Side-chain swaps in an antibody Fv designed against a DUF3786 protein

The target was the DUF3786 domain-containing protein of Eubacterium limosum: MDLADETPVSDAFVPFADQQEGLLRGTKFDHTAAQALRAFLTGRRPEQVKAALQKLDAAFVPSNADLCAVLPFLPCYPIALKIWFDDEEFPPEGKLLLSKSASHYLTIEDAVVAGEFILRELETAFVS

The starting Fv comprised heavy (H:) and light (L:) chains, each numbered sequentially: VH: QVQLKESGPGLVAPSQSLSITCTVSGFSLSSSTINWVRQPPGKGLEWLGMITSEDDTAYNSALKSRLSISKDNSKSQVFLKMNSLHTDDTARYYCARGGTPHGMYWGQGTTLTVSS VL: DIQMTQSPASLSASVGETVTITCRASGNIDGMVAWYQQKQGKSPQLLVYYADRLLDGVPSRFSGSGSGTQYSLKINSLQPEDFGSYYCQHGLTDPGTFGGGTKLEIK

Here is the predicted structure of the unmutated complex.
């Protein structure tokens, strides 16, 4: 698989707060998304989460996280999902990151609307 | 409890190759990412690369041509290989589980000296 | 890659003083910071993760804080065992890079 030979998820993926004009709206979304992802991931085994992401046609990439997926919902501006699973001592954590290149072409409102859609799809995939 | 222990050759001549083994216990390699980090004497920490639970690898771009990381889940071992050693590769080499936000759990490290 | 600028590089302080070590990231890391303590001749040990979460067993005189690109580790009422080197590390993007370190020495 060619992904094994590529660099890890780089600083080409950034928080929504880093979108142009995104300091307020993007920061709020980054916080909301992290809280939602923690809730969606709680009580889920890693294999369940990976299987759910596979059904969404995610491309898995190497990362310092326990699992990292590039999500195909926005073909022109990929979104990365980083996941750290719980291990009895720590709660699970998740982050949505937007391609840096998309920040030059999308308004922060468009990016947040896309992010909210993705969170609903993830909730359906992980929780239901 | 999580434990990692590195073992390596200690002293190696320039242009030779390094092979270090990280033996882990208290967690499964099939659900964890292992990082390799080095620290030259008196200097800071330098990330070398990692291997994921799914056997994907990534490397420090400045060193990528000389590095190879692999593992054997059944033996709970991760392997670092570095070719074409220079004296500048003299350092303490660590393996570590995880990353932020949970932080990393470090092995004790093993010292490599590259000297003619 | 996101770079971590850690300051100061060295710091002298007396037992009982309070010190603050700072890391500045070249891009927003959204709280994804860990802090490590490294005593002479030993491996780094995790103190704080996710910017402000203290690892169980770490004394409460240690605290982490920050957001966005600016993060700090504060040590209140220094004890003799607190002297050593400290490193920050971010983990939002790959590779997760380390700050340059702070050597905390007894005055």
């Amino acid at each position: 698989m060619d992904l094994a030979d590529e660099t890890p998820v780089s600083d080409a993926f950034v928080p929504f707060a880093d979108q142009q004009e995104g300091l307020l709206r993007g920061t709020k979304f980054d916080h909301t998304a992290a809280q939602a992802l923690r809730a969606f991931l709680t009580g889920r085994r890693p294999e369940q989460v990976k299987a759910a992401l596979q059904k969404l046609d995610a491309a898995f990439v190497p990362s310092n996280a326990d699992l990292c997926a590039v999500l195909p919902f926005l073909p022109c501006y990929p979104i990365a999902l980083k996941i750290w699973f719980d291990d009895e001592e720590f709660p699970p954590e998740g982050k949505l990151l937007l391609s840096k290149s998309a920040s030059h072409y999308l308004t922060i409102e468009d990016a947040v609307v896309a992010g909210e859609f993705i969170l609903r799809e993830l909730e359906t995939a992980f929780v239901s | 409890q999580v434990q990692l222990k590195e073992s390596g050759p200690g002293l190696v001549a320039p242009s030779q190759s390094l092979s270090i083994t990280c033996t882990v216990s208290g967690f499964s390699l099939s659900s964890s990412t292992i990082n390799w980090v080095r620290q030259p004497p008196g200097k800071g920490l330098e990330w070398l690369g990692m291997i994921t639970s799914e056997d994907d690898t990534a490397y420090n771009s400045a060193l990528k041509s000389r590095l190879s990381i692999s593992k054997d889940n059944s033996k709970s071992q991760v392997f670092l290989k570095m070719n074409s050693l220079h004296t500048d590769d003299t350092a303490r080499y660590y393996c570590a589980r995880g990353g932020t936000p949970h932080g990393m759990y470090w092995g004790q490290g093993t010292t490599l000296t590259v000297s003619s | 890659d996101i770079q971590m600028t850690q300051s100061p590089a060295s710091l002298s302080a007396s037992v009982g003083e309070t010190v603050t070590i700072t890391c500045r990231a070249s891009g927003n890391i959204d709280g994804m910071v860990a802090w490590y303590q490294q005593k002479q001749g030993k491996s780094p040990q995790l103190l704080v993760y996710y910017a402000d979460r203290l690892l169980d067993g770490v004394p409460s005189r240690f605290s982490g804080s920050g957001s966005g690109t600016q993060y700090s580790l504060k040590i209140n009422s220094l004890q003799p065992e607190d002297f050593g080197s400290y490193y920050c590390q971010h983990g939002l993007t790959d590779p997760g890079t380390f700050g340059g370190g702070t050597k905390l020495e007894i005055k």

All structures and outcomes described here were model-based predictions, untested by experiment.

The first trial was H:A58G + L:Y50F + L:L55N. H:Ala58 had no stable contact, L:Tyr50 lay against target Glu93 and hydrogen-bonded to Lys95, and L:Leu55 rested on target Phe90. The variant's predicted hold on the target was weaker, so the starting design remained the current lead. L:Phe50 kept the packing but lacked the hydroxyl for the hydrogen bond, and polar L:Asn55 left the target's ring. Either loss could have been responsible.

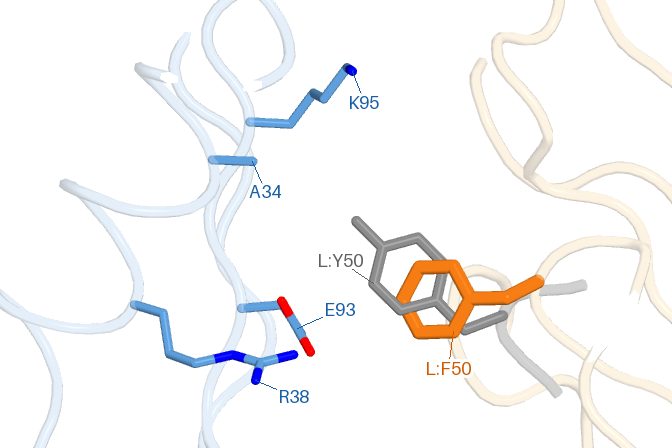
L:Y50F is shown with the old side chain in gray, the new one in orange, and target residues including Glu93 and Lys95 in blue. Dashes in these pictures mark polar contacts in a single prediction; the discussion ignores those that don't recur across predictions.

In H:G99S + L:T93N, the glycine had only grazed target Asn64 and Trp84, and the threonine target Phe13, Asn64 and Lys82. Against the current lead, the advantage in predicted binding went to the variant, and both swaps were kept. H:Ser99 hydrogen-bonded to target Trp84 and the Asn64 backbone, and L:Asn93 to the target Ser10 backbone. Turning loose contacts into hydrogen bonds probably helped.

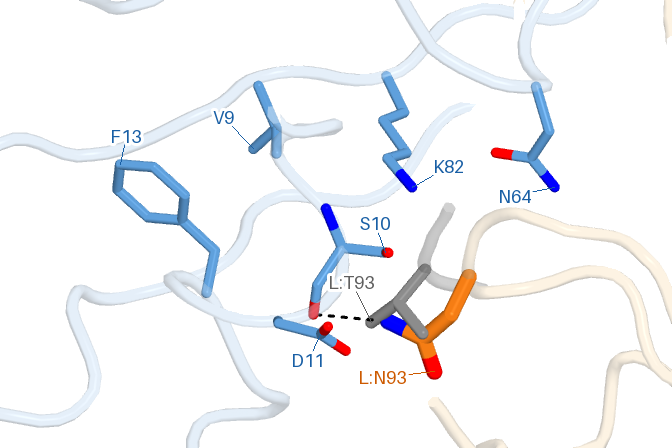
L:T93N is shown near target Ser10, Phe13, Asn64 and Lys82.

Next came H:S31R + H:T100G. H:Ser31 had brushed target Pro46, and the H:Thr100 backbone had hydrogen-bonded to target Trp84. Modelled binding was better than that of the current lead, which the variant replaced. H:Arg31 merely skimmed target Asp66, as H:Gly100 did target Asn64 and Trp84. Elsewhere, L:Asn93 gained a hydrogen bond to target Lys82, while H:Glu54 lost its salt bridge to target Lys50. These mixed changes did not explain the gain.

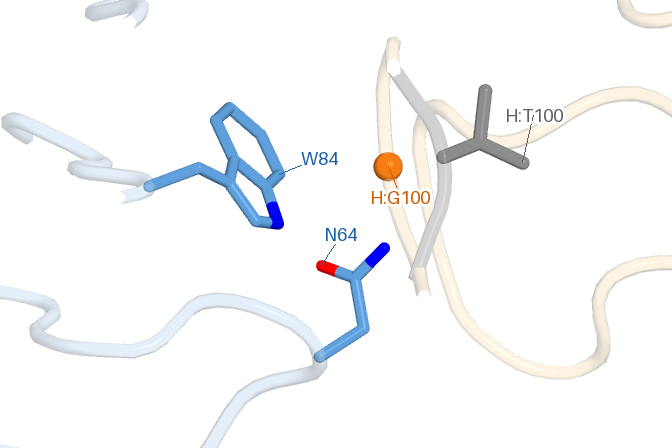
H:T100G is shown beside target Asn64 and Trp84.

H:G100A + L:D94Y altered that glycine and an aspartate that by then only bordered target Ser10, Ser63 and Asn64. Introducing the pair brought a decline in predicted binding. L:Tyr94 lay against target Leu3 and Asn64 and bonded to the Leu3 backbone, but H:Ala100 made no lasting contact. H:Ser99 also lost its bond to target Asn64, which may have outweighed the additions.

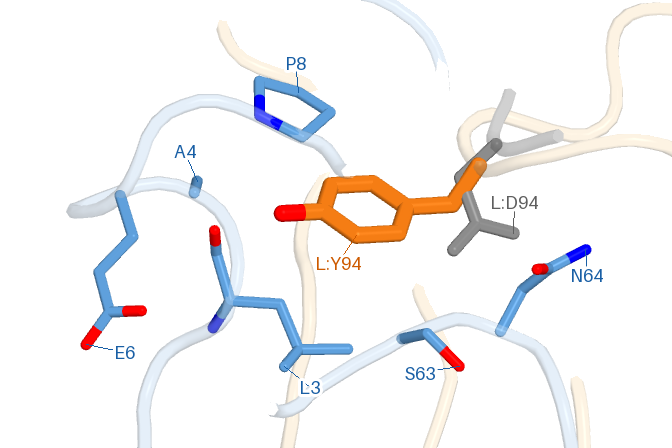
L:D94Y is shown with target Leu3, Ser63 and Asn64.

Before H:R97E + H:H102A, the arginine formed a salt bridge with target Asp87, while the histidine sat against target Phe90 and Glu93 and hydrogen-bonded to the Pro91 backbone. This variant's computed hold was far weaker, and it could not be placed reliably on the target. Facing an acidic loop with glutamate while removing a packed ring was the likely cause.

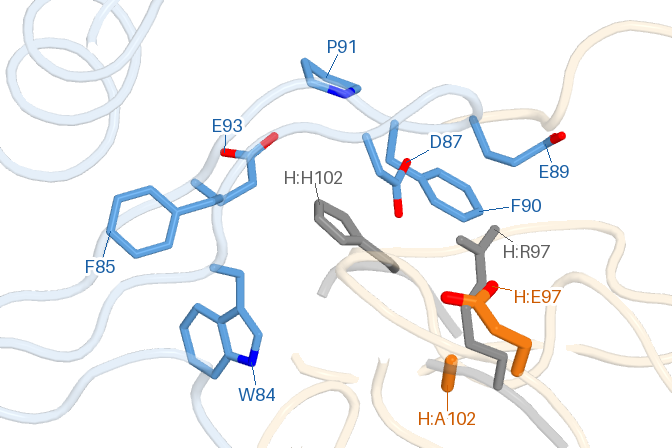
H:R97E + H:H102A is overlaid on the earlier design's pose, near target Asp87, Phe90, Pro91 and Glu93.

H:D56T + L:D94S replaced an aspartate resting on target Pro62 and the loosely engaged L:Asp94. The comparison of predicted binding was a tie, and the current lead stood. H:Thr56 still met the proline and L:Ser94 stayed peripheral, suggesting that neither negative charge was essential.

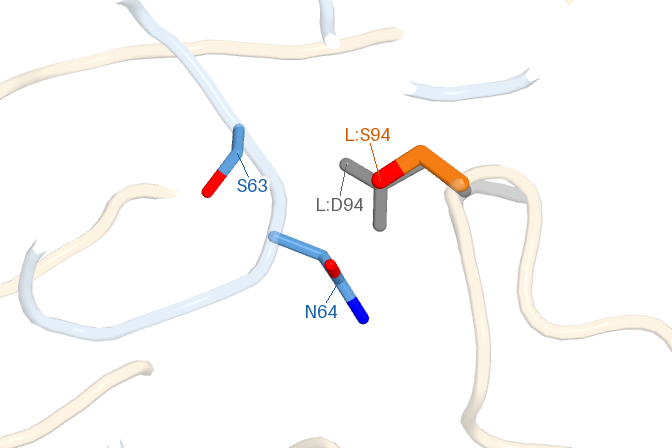
L:D94S is shown beside target Ser63 and Asn64.

H:S99Q + H:P101G changed the serine bonded to target Asn64 and Trp84 and a proline seated against target Trp84 and Glu93. Expected binding was worse than that of the current lead. H:Gln99 only brushed the tryptophan, and H:Gly101 had no persistent contact. Glutamine was probably too long for the serine's bonds, and glycine offered neither the surface nor the rigidity of proline.

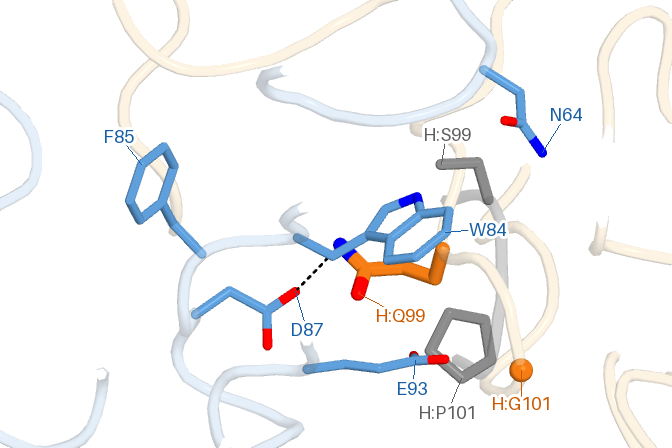
H:S99Q + H:P101G is shown with target Asn64, Trp84 and Glu93.

In H:G100T + L:Y49F + L:L55F, the glycine had lightly touched target Asn64 and Trp84, and both light-chain residues had leaned on target Phe90. These swaps produced a decline in modelled binding. Both phenylalanines retained that packing, but H:Thr100 made no stable contact and H:Ser99 again lost its bond to target Asn64. That loss may have mattered, although the bond had coexisted with H:Thr100 in the second trial.

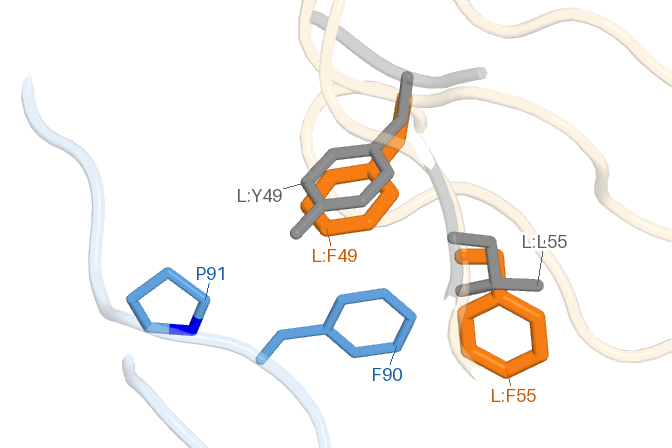
L:Y49F + L:L55F is shown near target Phe90 and Pro91.

H:D56K + H:S99E + L:Y49R involved the aspartate on target Pro62, the hydrogen-bonding serine and the tyrosine on target Phe90. The variant's predicted grip was far weaker. H:Lys56 spread across target Phe60, Val61 and Pro62, and L:Arg49 still met target Phe90, but H:Glu99 lost the serine's bonds. L:Tyr50 also slipped off target Glu93, and L:Asn93 lost its bond to target Lys82. A longer, charged residue at H:99 plausibly contributed.

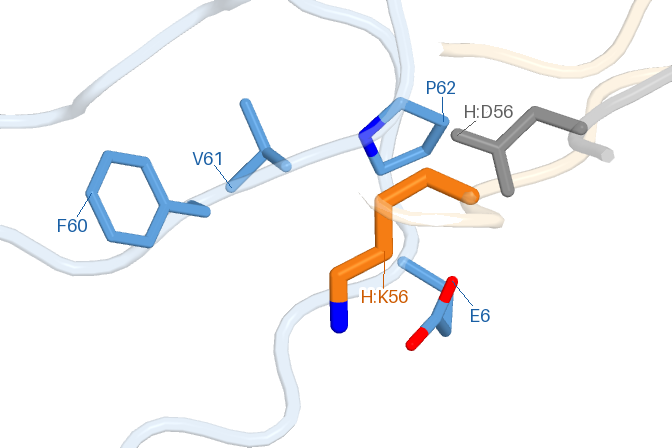
H:D56K is shown with target Phe60, Val61 and Pro62.

For H:G26R + L:R53K + L:G91T, the prior contacts were, respectively, a glancing one with target Glu88, a salt bridge with target Glu93 close to the like-charged Arg38, and a backbone hydrogen bond to target Asn64. The advantage in computed binding lay with the current lead. H:Arg26 and L:Thr91 behaved like their predecessors, whereas L:Lys53 disengaged, pointing to the lost salt bridge as a likely cost.

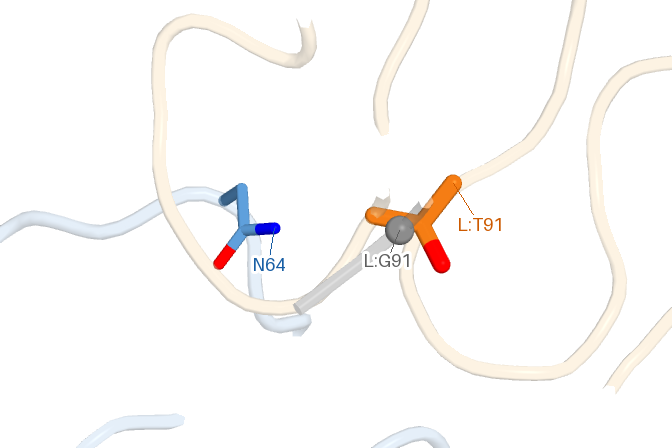
L:G91T is shown beside target Asn64.

H:G26L + H:R97I exchanged the glycine near target Glu88 and the arginine paired with target Asp87. Predicted binding fell below that of the current lead. Neither new residue held a contact. Both variants lacking H:Arg97 had thus fared poorly, suggesting that its salt bridge mattered, though it was never changed alone.

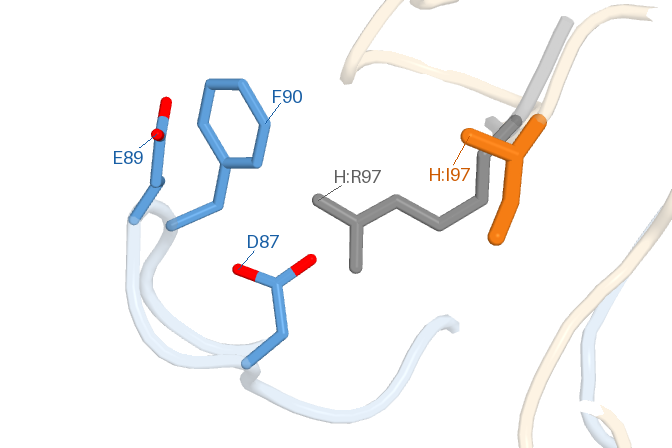
H:R97I is shown with target Asp87, Glu89 and Phe90.

In H:S53K + L:N28R, the serine had grazed target Asp66, and the asparagine had rested on target Pro15 and Asp18, hydrogen-bonding to the latter. Introducing them lowered expected binding. H:Lys53 lay against target Asp66 and L:Arg28 against target Ala17 and Asp18, but neither formed a salt bridge. The added charges apparently failed to repay the asparagine's lost contacts.

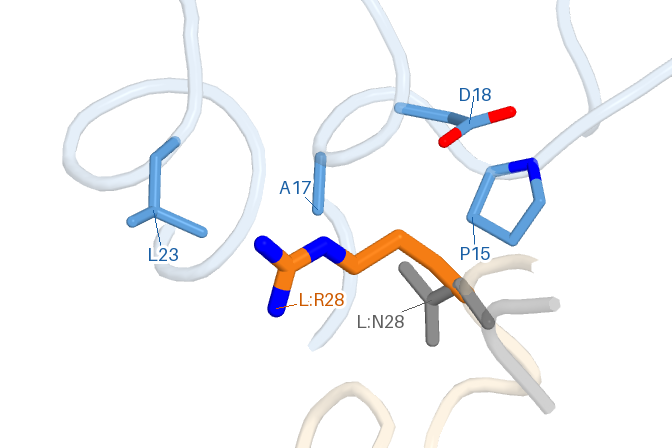
L:N28R is shown near target Pro15, Ala17 and Asp18.

Before H:A58F + L:N93D + L:D94T, the alanine had no regular partner, the asparagine touched target Ser10 and bonded to Lys82, and the aspartate skirted target Ser10, Ser63 and Asn64. The variant's predicted hold was stronger, and it became the current lead. H:Phe58 covered target Pro62 and Ser63, L:Asp93 formed a salt bridge with target Lys82, and L:Thr94 settled against target Asn64. Added packing and charge pairing could each have contributed.

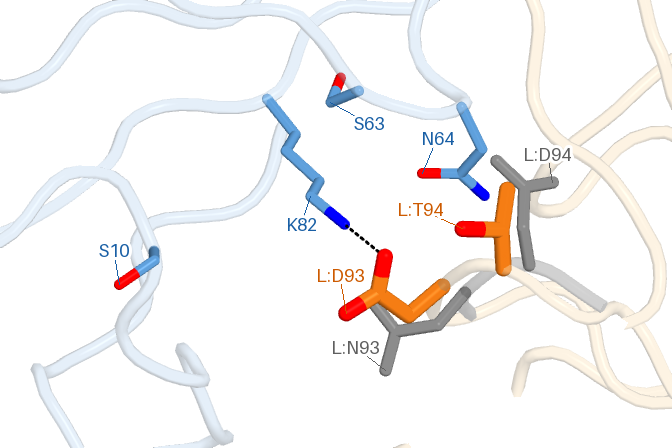
L:N93D + L:D94T is shown with target Ser10, Ser63, Asn64 and Lys82.

H:Y105L + L:N28W replaced a tyrosine that lay on target Glu89 and Phe90, hydrogen-bonding to the former, and the asparagine on target Pro15 and Asp18. Modelled binding tied with the current lead, which was retained. H:Leu105 kept the packing without the bond, while L:Trp28 additionally reached target Ala17 and Leu23. The effects may have cancelled, or both may have been small.

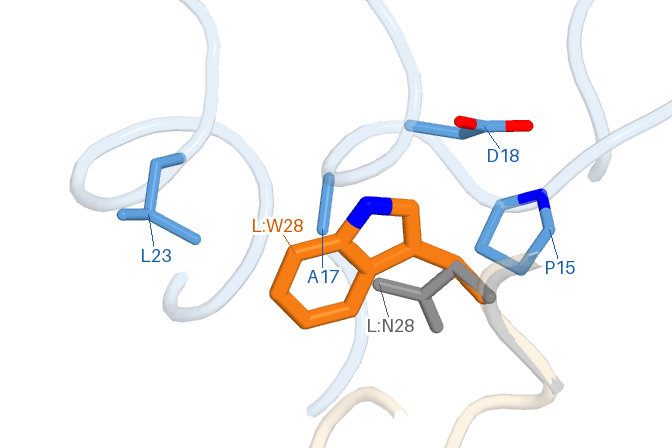
L:N28W is shown among target Pro15, Ala17, Asp18 and Leu23.

H:S99N + L:Y50F changed the serine bonded to target Asn64 and Trp84, and the tyrosine that lay along target Glu93 and Lys95 and bonded to the lysine. Predicted binding was worse than that of the current lead. H:Asn99 preserved the serine's bonds and also bonded to target Asp66, whereas L:Phe50 lost target Lys95. As in the first trial, the missing hydroxyl was a plausible but unisolated cause.

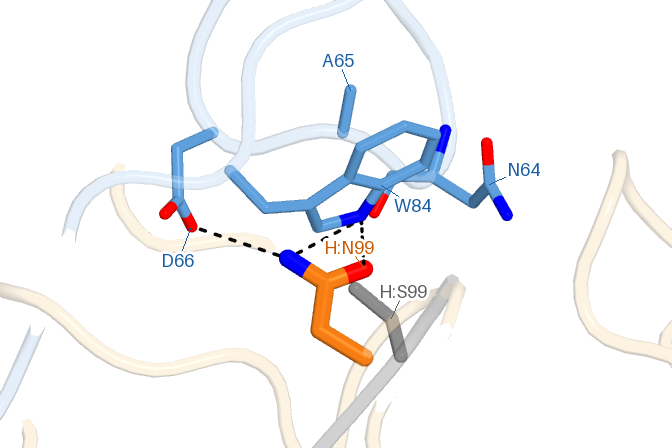
H:S99N is shown with target Asn64, Asp66 and Trp84.

The best design came from the thirteenth trial and was predicted to bind far better than the start. It carried H:S31R + H:A58F + H:G99S + H:T100G + L:T93D + L:D94T: VH: QVQLKESGPGLVAPSQSLSITCTVSGFSLSRSTINWVRQPPGKGLEWLGMITSEDDTFYNSALKSRLSISKDNSKSQVFLKMNSLHTDDTARYYCARGSGPHGMYWGQGTTLTVSS VL: DIQMTQSPASLSASVGETVTITCRASGNIDGMVAWYQQKQGKSPQLLVYYADRLLDGVPSRFSGSGSGTQYSLKINSLQPEDFGSYYCQHGLDTPGTFGGGTKLEIK

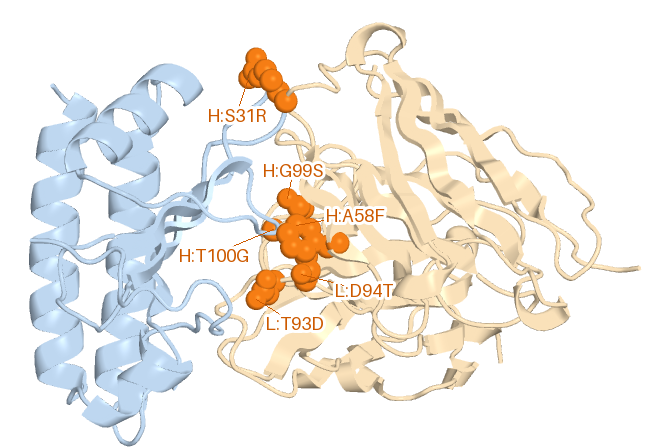
The final complex is shown with the target in pale blue, the binder in pale orange, and side chains differing from the start as orange spheres.

Overall, the predictions favored a third heavy-chain loop fitted closely to the target's Trp84 to Glu93 segment, with positive H:Arg97 facing target Asp87, small polar H:Ser99 linking target Asn64 and Trp84, glycine at H:100, and the rings of H:Pro101 and H:His102 supplying packing. In the light chain, they favored nonpolar surface from L:Tyr49 and L:Leu55 on target Phe90, the L:Tyr50 hydroxyl at target Lys95, and L:Arg53 opposite target Glu93. Aromatic H:Phe58 over target Pro62, acidic L:Asp93 at target Lys82 and compact L:Thr94 were favored as a group, while H:56 and H:105 tolerated some change. Although swaps were only ever assessed in combination, the predictions argued against long side chains at H:99, enlarging H:100, giving up the salt bridges of H:Arg97 or L:Arg53, and adding positive charge merely because an acidic target residue lay nearby.